Designing a minibinder for a DUF3244 protein

The target is a DUF3244 domain-containing protein from Chitinophagaceae, possibly a single domain of it. The site spans several strands and their adjoining loops, with a mix of hydrophobic and charged side chains.

Target sequence: MNMKKAIITGLLSVVLLTAVEARNNEKTDANKAKIEVNYTGFFNNDLAFNVRFDNPSGNNVTLTVINEDGENLFKSNFSDKKFEKKFVLLKDADVYKLTFLFQSGKEVYKESFDINVTTREVADVVVKRN

Starting 80-residue minibinder: MEEIFEDDDDDIDELAYIMYIISIAIANGDEEAMEELFSFLMELARRNKNGNPGVYKIAKELIEIVGPRLDVVVLFDDDD

The predicted pose of the binder on its target:
Amino acid sequence: MNMKKAIITGLLSVVLLTAVEARNNEKTDANKAKIEVNYTGFFNNDLAFNVRFDNPSGNNVTLTVINEDGENLFKSNFSDKKFEKKFVLLKDADVYKLTFLFQSGKEVYKESFDINVTTREVADVVVKRN
Amino acid sequence: MEEIFEDDDDDIDELAYIMYIISIAIANGDEEAMEELFSFLMELARRNKNGNPGVYKIAKELIEIVGPRLDVVVLFDDDD
């Protein structure tokens, strides 16, 4: 007997991601690019962060993305005058803090996010009397 | 019927085909095809993270090729 009872239960899962306020303790950017890092929710079931900066001077900017243990998840250099990319973290990654570190010359800017993934099951049941 | 889910090489054969399809999507500038390929590669990587390590590694490399064309960077936390 084939078990082709495709048990595709419509399991509605809601993942609530709480980003604790980004901290920007460093006032180092007098001649900096304009930098925006935002958590934008899910991209296909994974966590998405939109990173945008305007860099009119075209100076080199090093972007490093770091987890809570200080491991580099990404590091690259950009000199584009306008940058926008989506950074996607797999939802099953064991990452609890994500830090975006921007370096241009001696200027440093960083944004950090605390990641708390909570999964709740919500079921809709319809029962009808005949 | 014998090959429904027993073929460990199904994912390997899919990678070769996907590499070919990626090259065509790039040549044509077909962004919609790239999005579909990206989604499939993400699924392939997830499936093989604890499966075939060779397939997982290649899927990650292909994601790193496809992602930039969609302005997407995937953060993999398996580098200790």

The binder lays a strand alongside target K86 to V88, while its second helix meets target F43, N44 and D46. All structures and binding effects here are computed, not measured. Each variant is made from, and compared with, the current lead, and every change is to the binder.

Should R46Y/D71E go into the affinity-maturation round? Helix residue R46 forms a salt bridge with target D46, and loop residue D71 forms one with target K85, plus a backbone hydrogen bond to K86. Prediction: Optional; binding seems unaffected, and the starting design stays. Glutamate preserves both links, while tyrosine's new contacts with target K91 and D92 may offset the lost bridge.

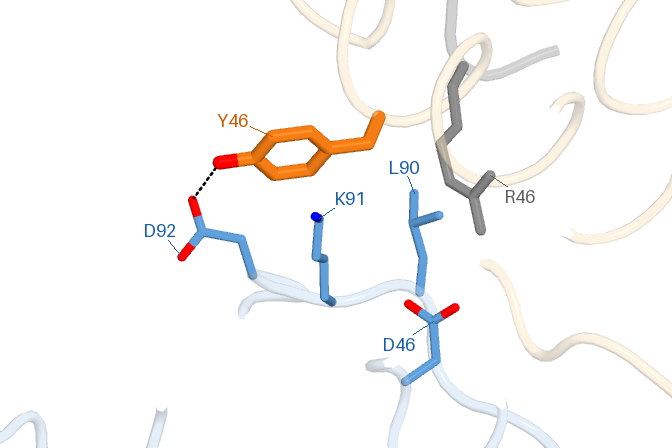
R46Y near target D46, K91 and D92, with the old side chain gray, the new one orange and target residues blue. Each close-up shows one of several predicted models, with close polar atoms joined by dashes; the description keeps to bonds found in a majority of the models.

Does D71P/L75I favour binding or disfavour it? D71 bonds to target K85 and K86, and strand residue L75 nestles among target V65, L73, F87 and L98. Prediction: Disfavours it. The binder shifts, and isoleucine loses target L98 while reaching others. Proline has no amide hydrogen to donate, and both bonds at 71 disappear, though either change could be responsible.

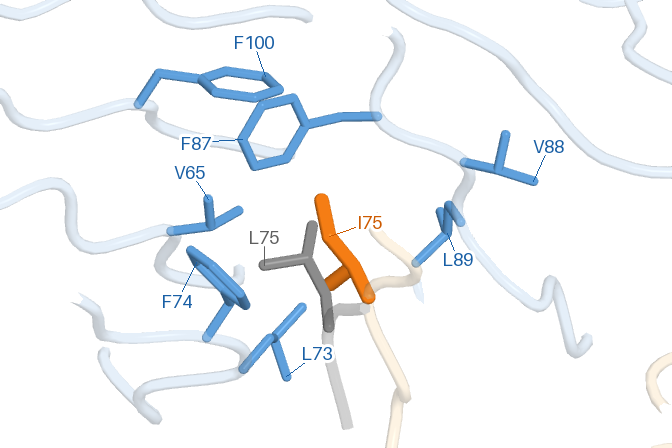
L75I among target V65, L73, F87 and L89.

Does the R46M/F76L variant enhance binding to the target? R46 pairs with target D46, and F76, just past the binder's strand, rests on target L90. Prediction: No, it reduces binding sharply. No reliable complex emerges, so the cost of removing a charge cannot be separated from that of removing a ring.

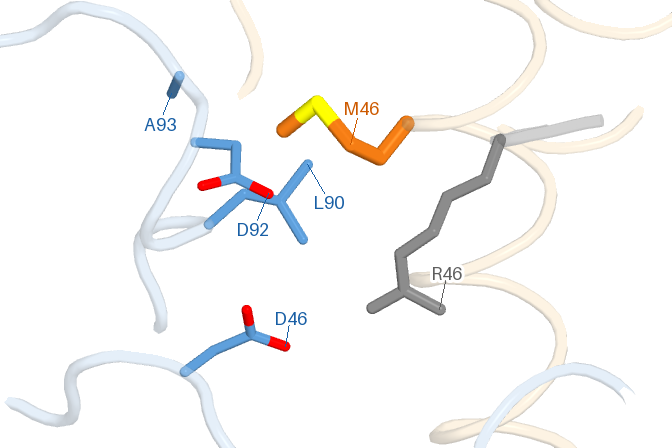
R46M near target D46, L90 and D92.

Should V72I/V73I go into affinity maturation? In the binder's strand, V72 touches target K86 and V88, while V73 touches target F74 and F87. Prediction: Yes; it seems to boost binding, and becomes the current lead. I72 also reaches target F43, and I73 reaches target K85. Isoleucine keeps valine's strand-friendly branching, and its extra carbon probably fills more space.

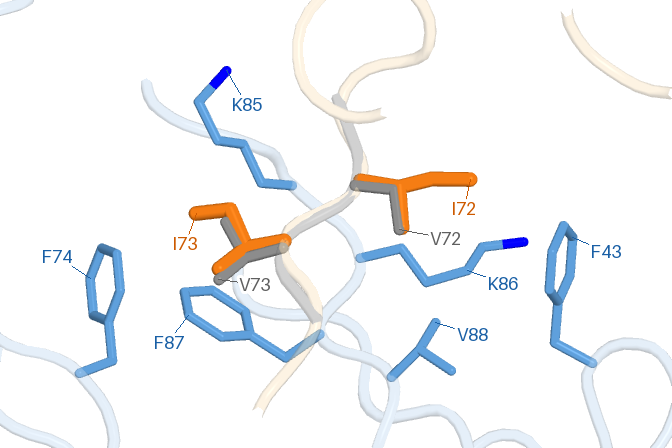
V72I/V73I against target F43, F74, K85 and F87.

Does V74T/D77E favour binding or disfavour it? V74 grazes target V88. D77 hydrogen-bonds to target N67 and touches L73 and V95, near the like-charged E71. Prediction: Neither, it seems, so the lead stands. Threonine makes similarly little contact. Glutamate gains a bond to target D94's backbone but also approaches target E68, so attraction and repulsion may cancel.

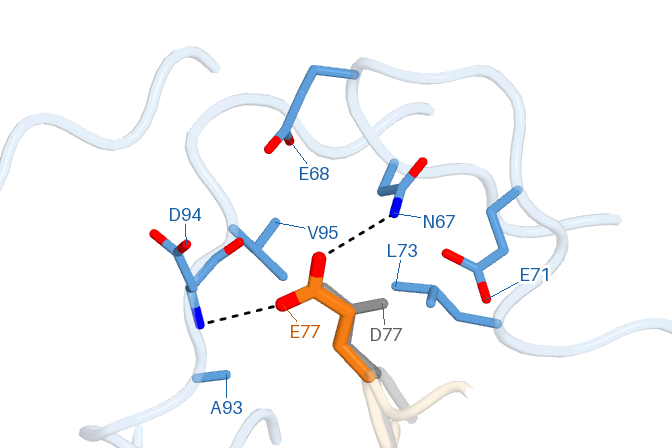
D77E near target N67, E68, E71 and D94.

Does A45Q/D80N enhance binding? Neither helix residue A45 nor terminal D80 has a lasting target contact. Prediction: Yes, it enhances binding and takes over as the current lead. Q45 only brushes target L90, N80 makes no stable contact, and small gains elsewhere come with small losses. The contacts do not explain the improvement.

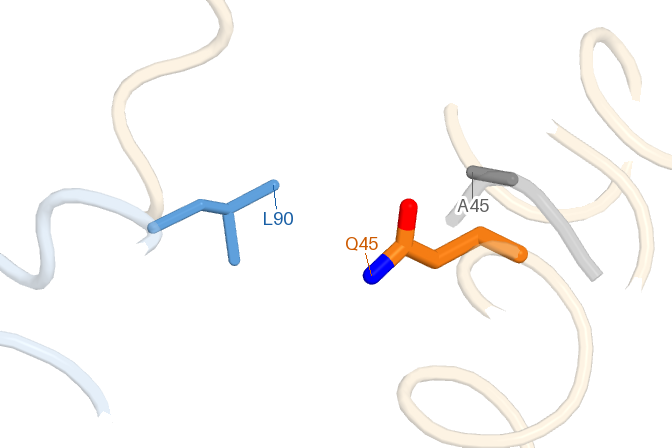
A45Q beside target L90.

Should M42G/R46F go into affinity maturation? M42 lightly touches target D46 and L90, and R46 bridges to target D46. Prediction: No; it seems to undermine binding severely. The binder finds no dependable placement. Glycine may loosen the helix, and phenylalanine can make neither arginine's salt bridge nor tyrosine's hydrogen bond.

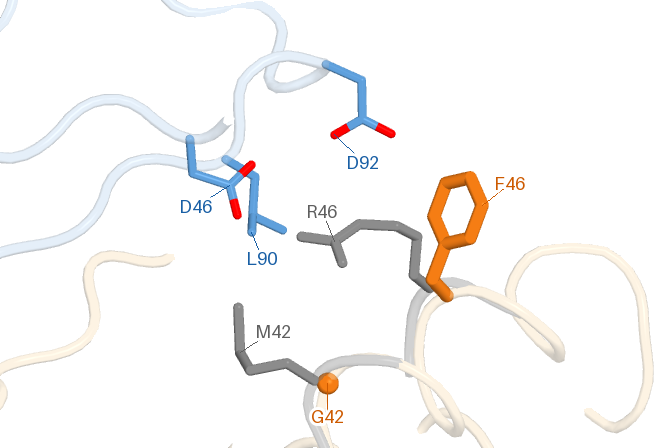
M42G/R46F laid onto the earlier design's pose, near target D46, L90 and D92.

Does E35R/D71A favour binding or disfavour it? Helix residue E35 has no consistent target contact, while D71 bonds to target K85 and K86. Prediction: Disfavours it strongly. With no trustworthy complex to inspect, the cause is unclear: alanine removes the salt bridge, but the charge reversal at 35 could matter instead.

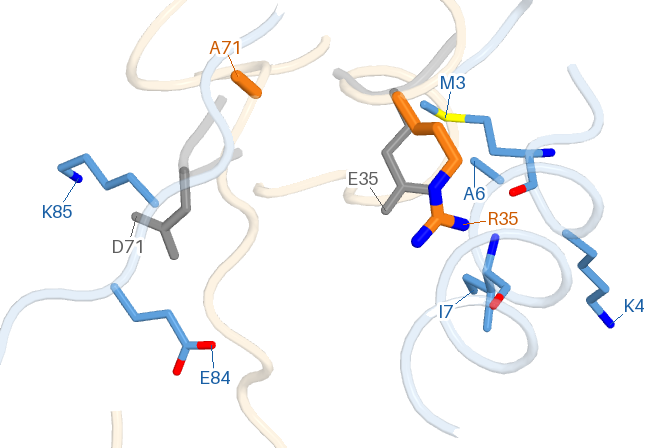
E35R/D71A laid onto the earlier design's pose, with target M3, K4, E84 and K85.

Does M42K/L75M enhance binding? M42 skims target D46 and L90, while L75 sits in the hydrophobic pocket around target F87. Prediction: No, it greatly reduces binding. Lysine gains a salt bridge to target D46, but the binder shifts and methionine loses target L73 and F74. The flexible, unbranched chain may fit the pocket less well.

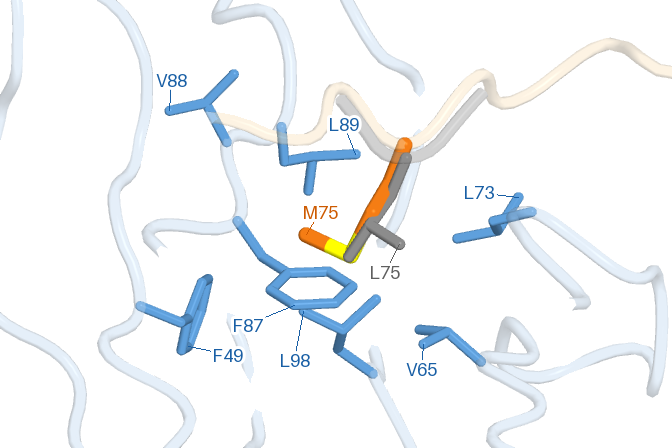
L75M among target F49, V65, F87 and L98, with the old binder laid onto the new pose.

Should S39I/P68D go into affinity maturation? In the current lead, helix residue S39 has no steady partner, and P68 just reaches target K85. Prediction: Yes; it seems to boost binding, making this the new lead. Isoleucine settles against target N44, while D68 makes no lasting contact. The added packing is a plausible cause, though an indirect effect of replacing proline is possible too.

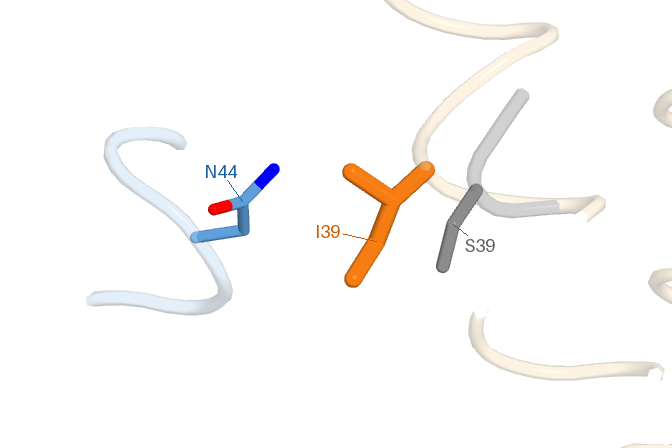
S39I beside target N44.

Does I39V/D71N favour binding or disfavour it? I39 lies against target N44, and D71 bridges to target K85. Prediction: Neither, it seems, and the lead is kept. Valine loses most of its contact with target N44. Asparagine hydrogen-bonds to target K85 and retains the backbone bond to K86, suggesting that position 71 need not be charged.

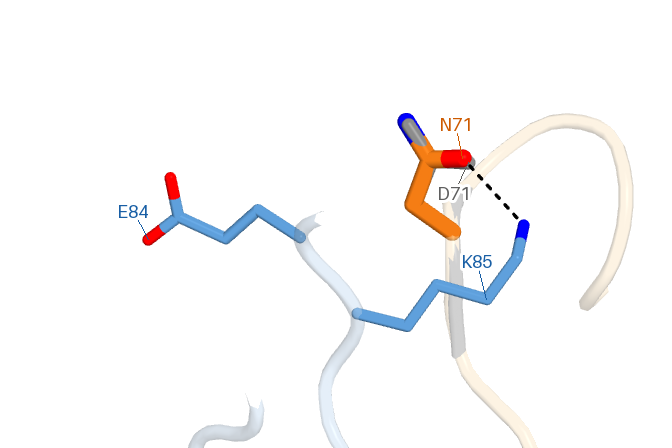
D71N near target E84 and K85.

Does R46D/D77F enhance binding? R46 pairs with target D46, and D77 touches target L73 and V95. Prediction: No, it reduces binding. Phenylalanine adds contacts with target L89 and A93, but the binder's new aspartate loses the bridge and lies near target D92. Repulsion from this acidic patch may outweigh the added packing.

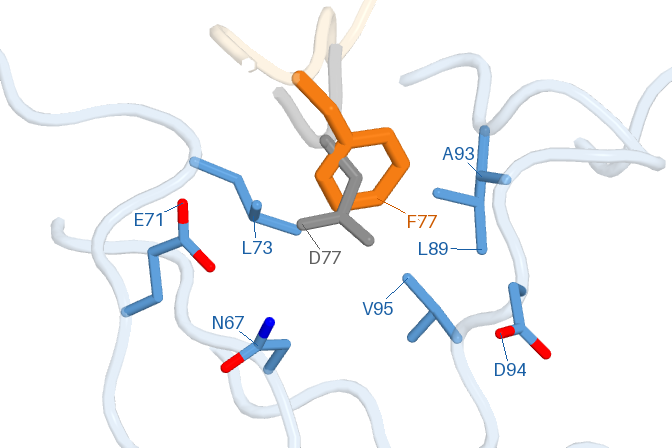
D77F near target L73, L89, A93 and V95.

Should F38L/L75A go into affinity maturation? Helix residue F38 leans on target F43, and L75 fills the hydrophobic pocket. Prediction: No; it seems to undermine binding. L38 still meets target F43, but alanine packs only against target F87. Its backbone still bonds to the target, so the emptied pocket is the likelier cause.

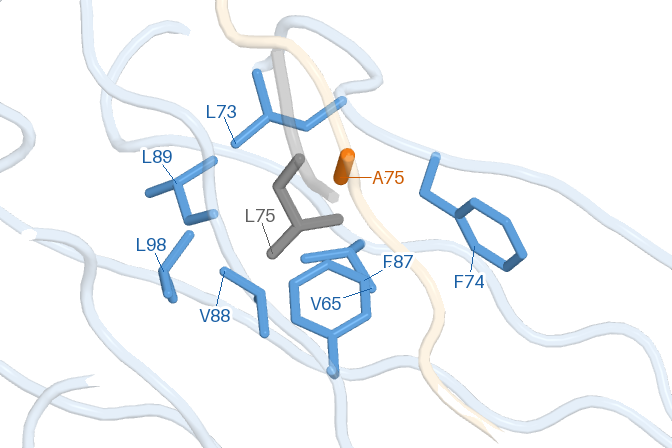
L75A among target V65, L73, F87 and L98.

Does D71E/V74L favour binding or disfavour it? D71 bonds to target K85 and K86, and V74 hardly reaches target V88. Prediction: Disfavours it. Glutamate keeps both bonds. Leucine packs against target V88 and L90, while binder F76 loses hold of target L90. Since D71E was tolerated earlier, crowding by leucine is the likelier explanation.

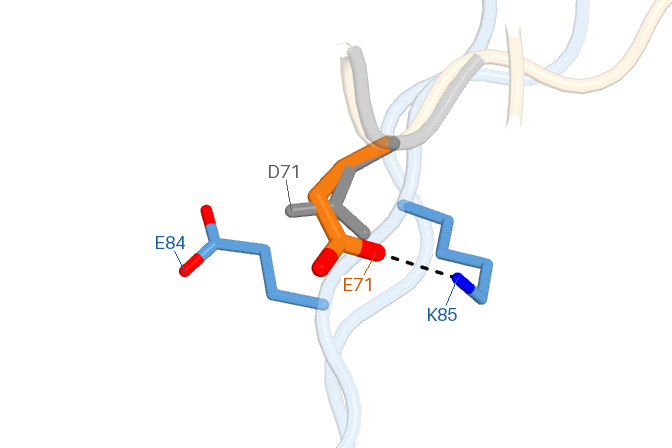
D71E near target E84 and K85.

Does I72Q/L75F enhance binding? I72 contacts target F43 and K86, and L75 occupies the pocket. Prediction: No, it reduces binding drastically. No credible bound arrangement appears. A polar group at 72 or a rigid ring at 75 could each disrupt the strand's packing.

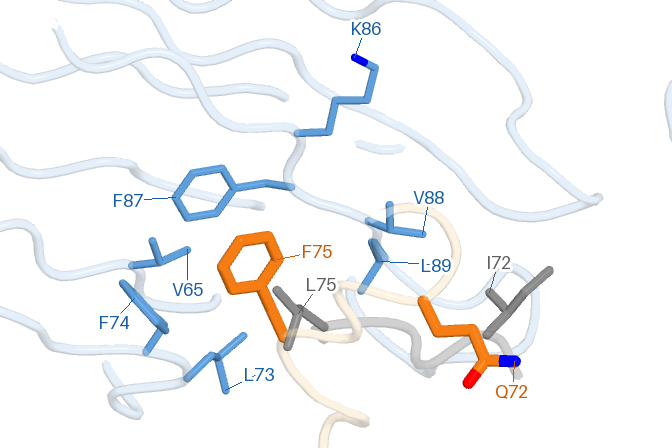
I72Q/L75F near target L73, K86, F87 and V88.

Should M42L/D77E go into affinity maturation? M42 brushes target D46, V88 and L90, while D77 touches target L73 and V95. Prediction: Optional; binding seems unaffected, so neither change is kept. Leucine meets target F43, and glutamate again bonds to target D94's backbone. These peripheral contacts apparently add little.

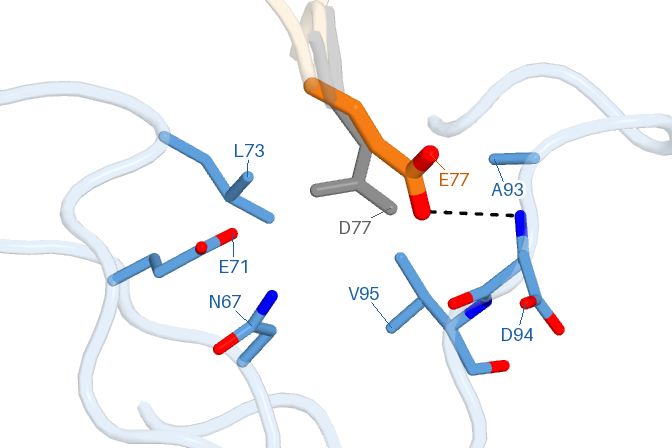
D77E near target L73, A93, D94 and V95.

Does D7G/D71G favour binding or disfavour it? Loop residue D7 has no regular target contact, while D71 bonds to target K85 and K86. Prediction: Neither, it seems; the lead is unchanged. Glycine at 71 loses the salt bridge but keeps the backbone bond to target K86. The bridge therefore looks dispensable, which casts suspicion on E35R in the earlier E35R/D71A variant.

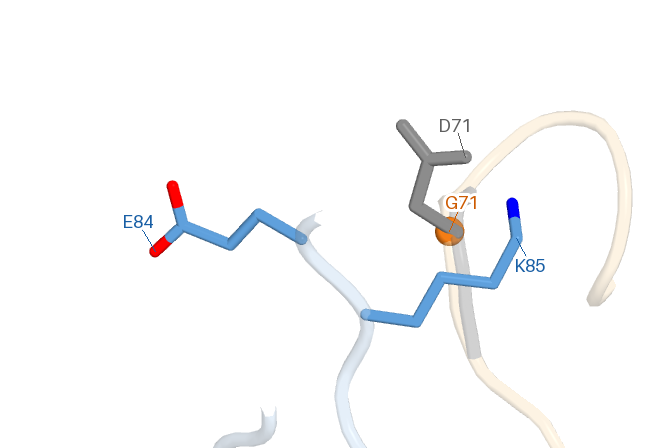
D71G near target E84 and K85.

Does L75F/D79P enhance binding? L75 fills the pocket, and tail residue D79 has no stable partner. Prediction: No, it reduces binding substantially. Phenylalanine touches all of leucine's partners, and proline gains none, so lost contacts do not explain the drop. The ring may be too bulky, or proline may constrain the tail.

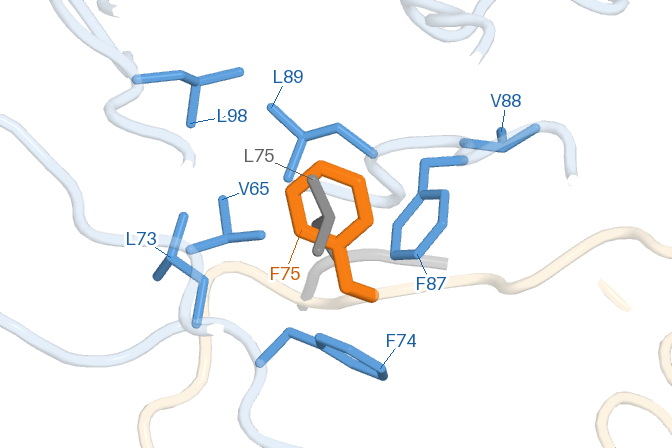
L75F among target V65, L73, F87 and L98.

Should F38L/D71G go into affinity maturation? F38 contacts target F43, and D71 bonds to target K85 and K86. Prediction: Optional; binding seems unaffected, and the lead stays. Glycine again keeps the backbone bond, while L38 and its helix neighbours cover target F43. Leucine thus seems adequate at 38, pointing to L75A as the liability in F38L/L75A.

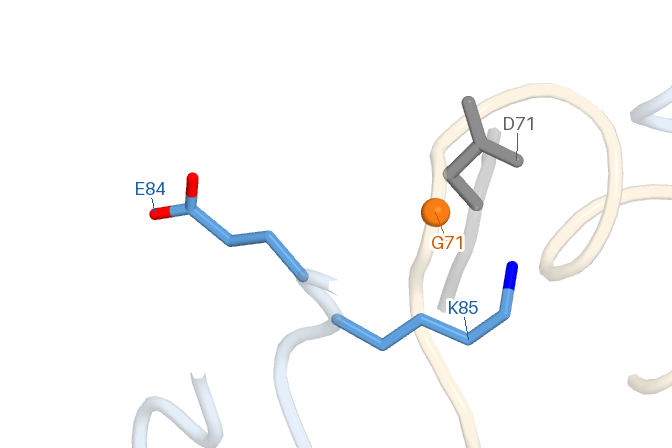
D71G beside target E84 and K85.

The best design overall carries S39I/A45Q/P68D/V72I/V73I/D80N. It is predicted to bind far better than the starting design, with a confidently modelled interface.

Final sequence: MEEIFEDDDDDIDELAYIMYIISIAIANGDEEAMEELFIFLMELQRRNKNGNPGVYKIAKELIEIVGDRLDIIVLFDDDN

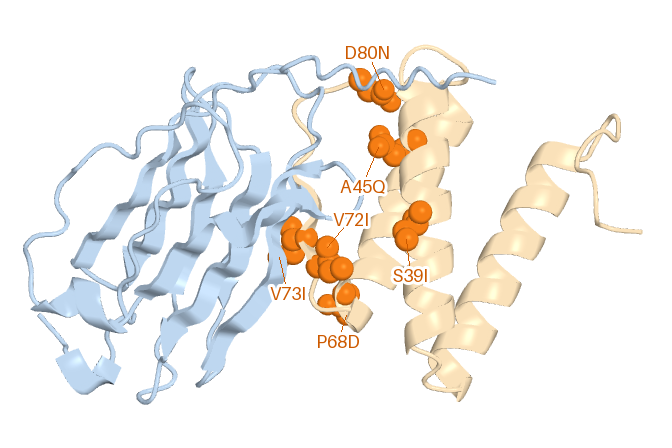
The final complex, with the target pale blue, the binder pale orange and side chains that differ from the start as orange spheres.

What does this target want from a binder? The predictions favour a strand whose backbone pairs with target K86 and V88, with isoleucines at binder positions 72 and 73 and leucine at 75 in the pocket around target V65, L73, F87 and L98. Every variant replacing that leucine fares worse, though each carries a second change. Position 71 seems to need its backbone bond more than its charge.

On the helix, they favour phenylalanine or leucine at 38 against target F43, isoleucine or valine at 39 by target N44, and arginine or tyrosine at 46 to engage target D46 or D92. They also support keeping F76 against target L90. Likely things to avoid, each seen only in paired changes, are acidic or purely hydrophobic residues at 46, arginine at 35, glycine or lysine at 42, proline at 71, glutamine at 72 and leucine at 74.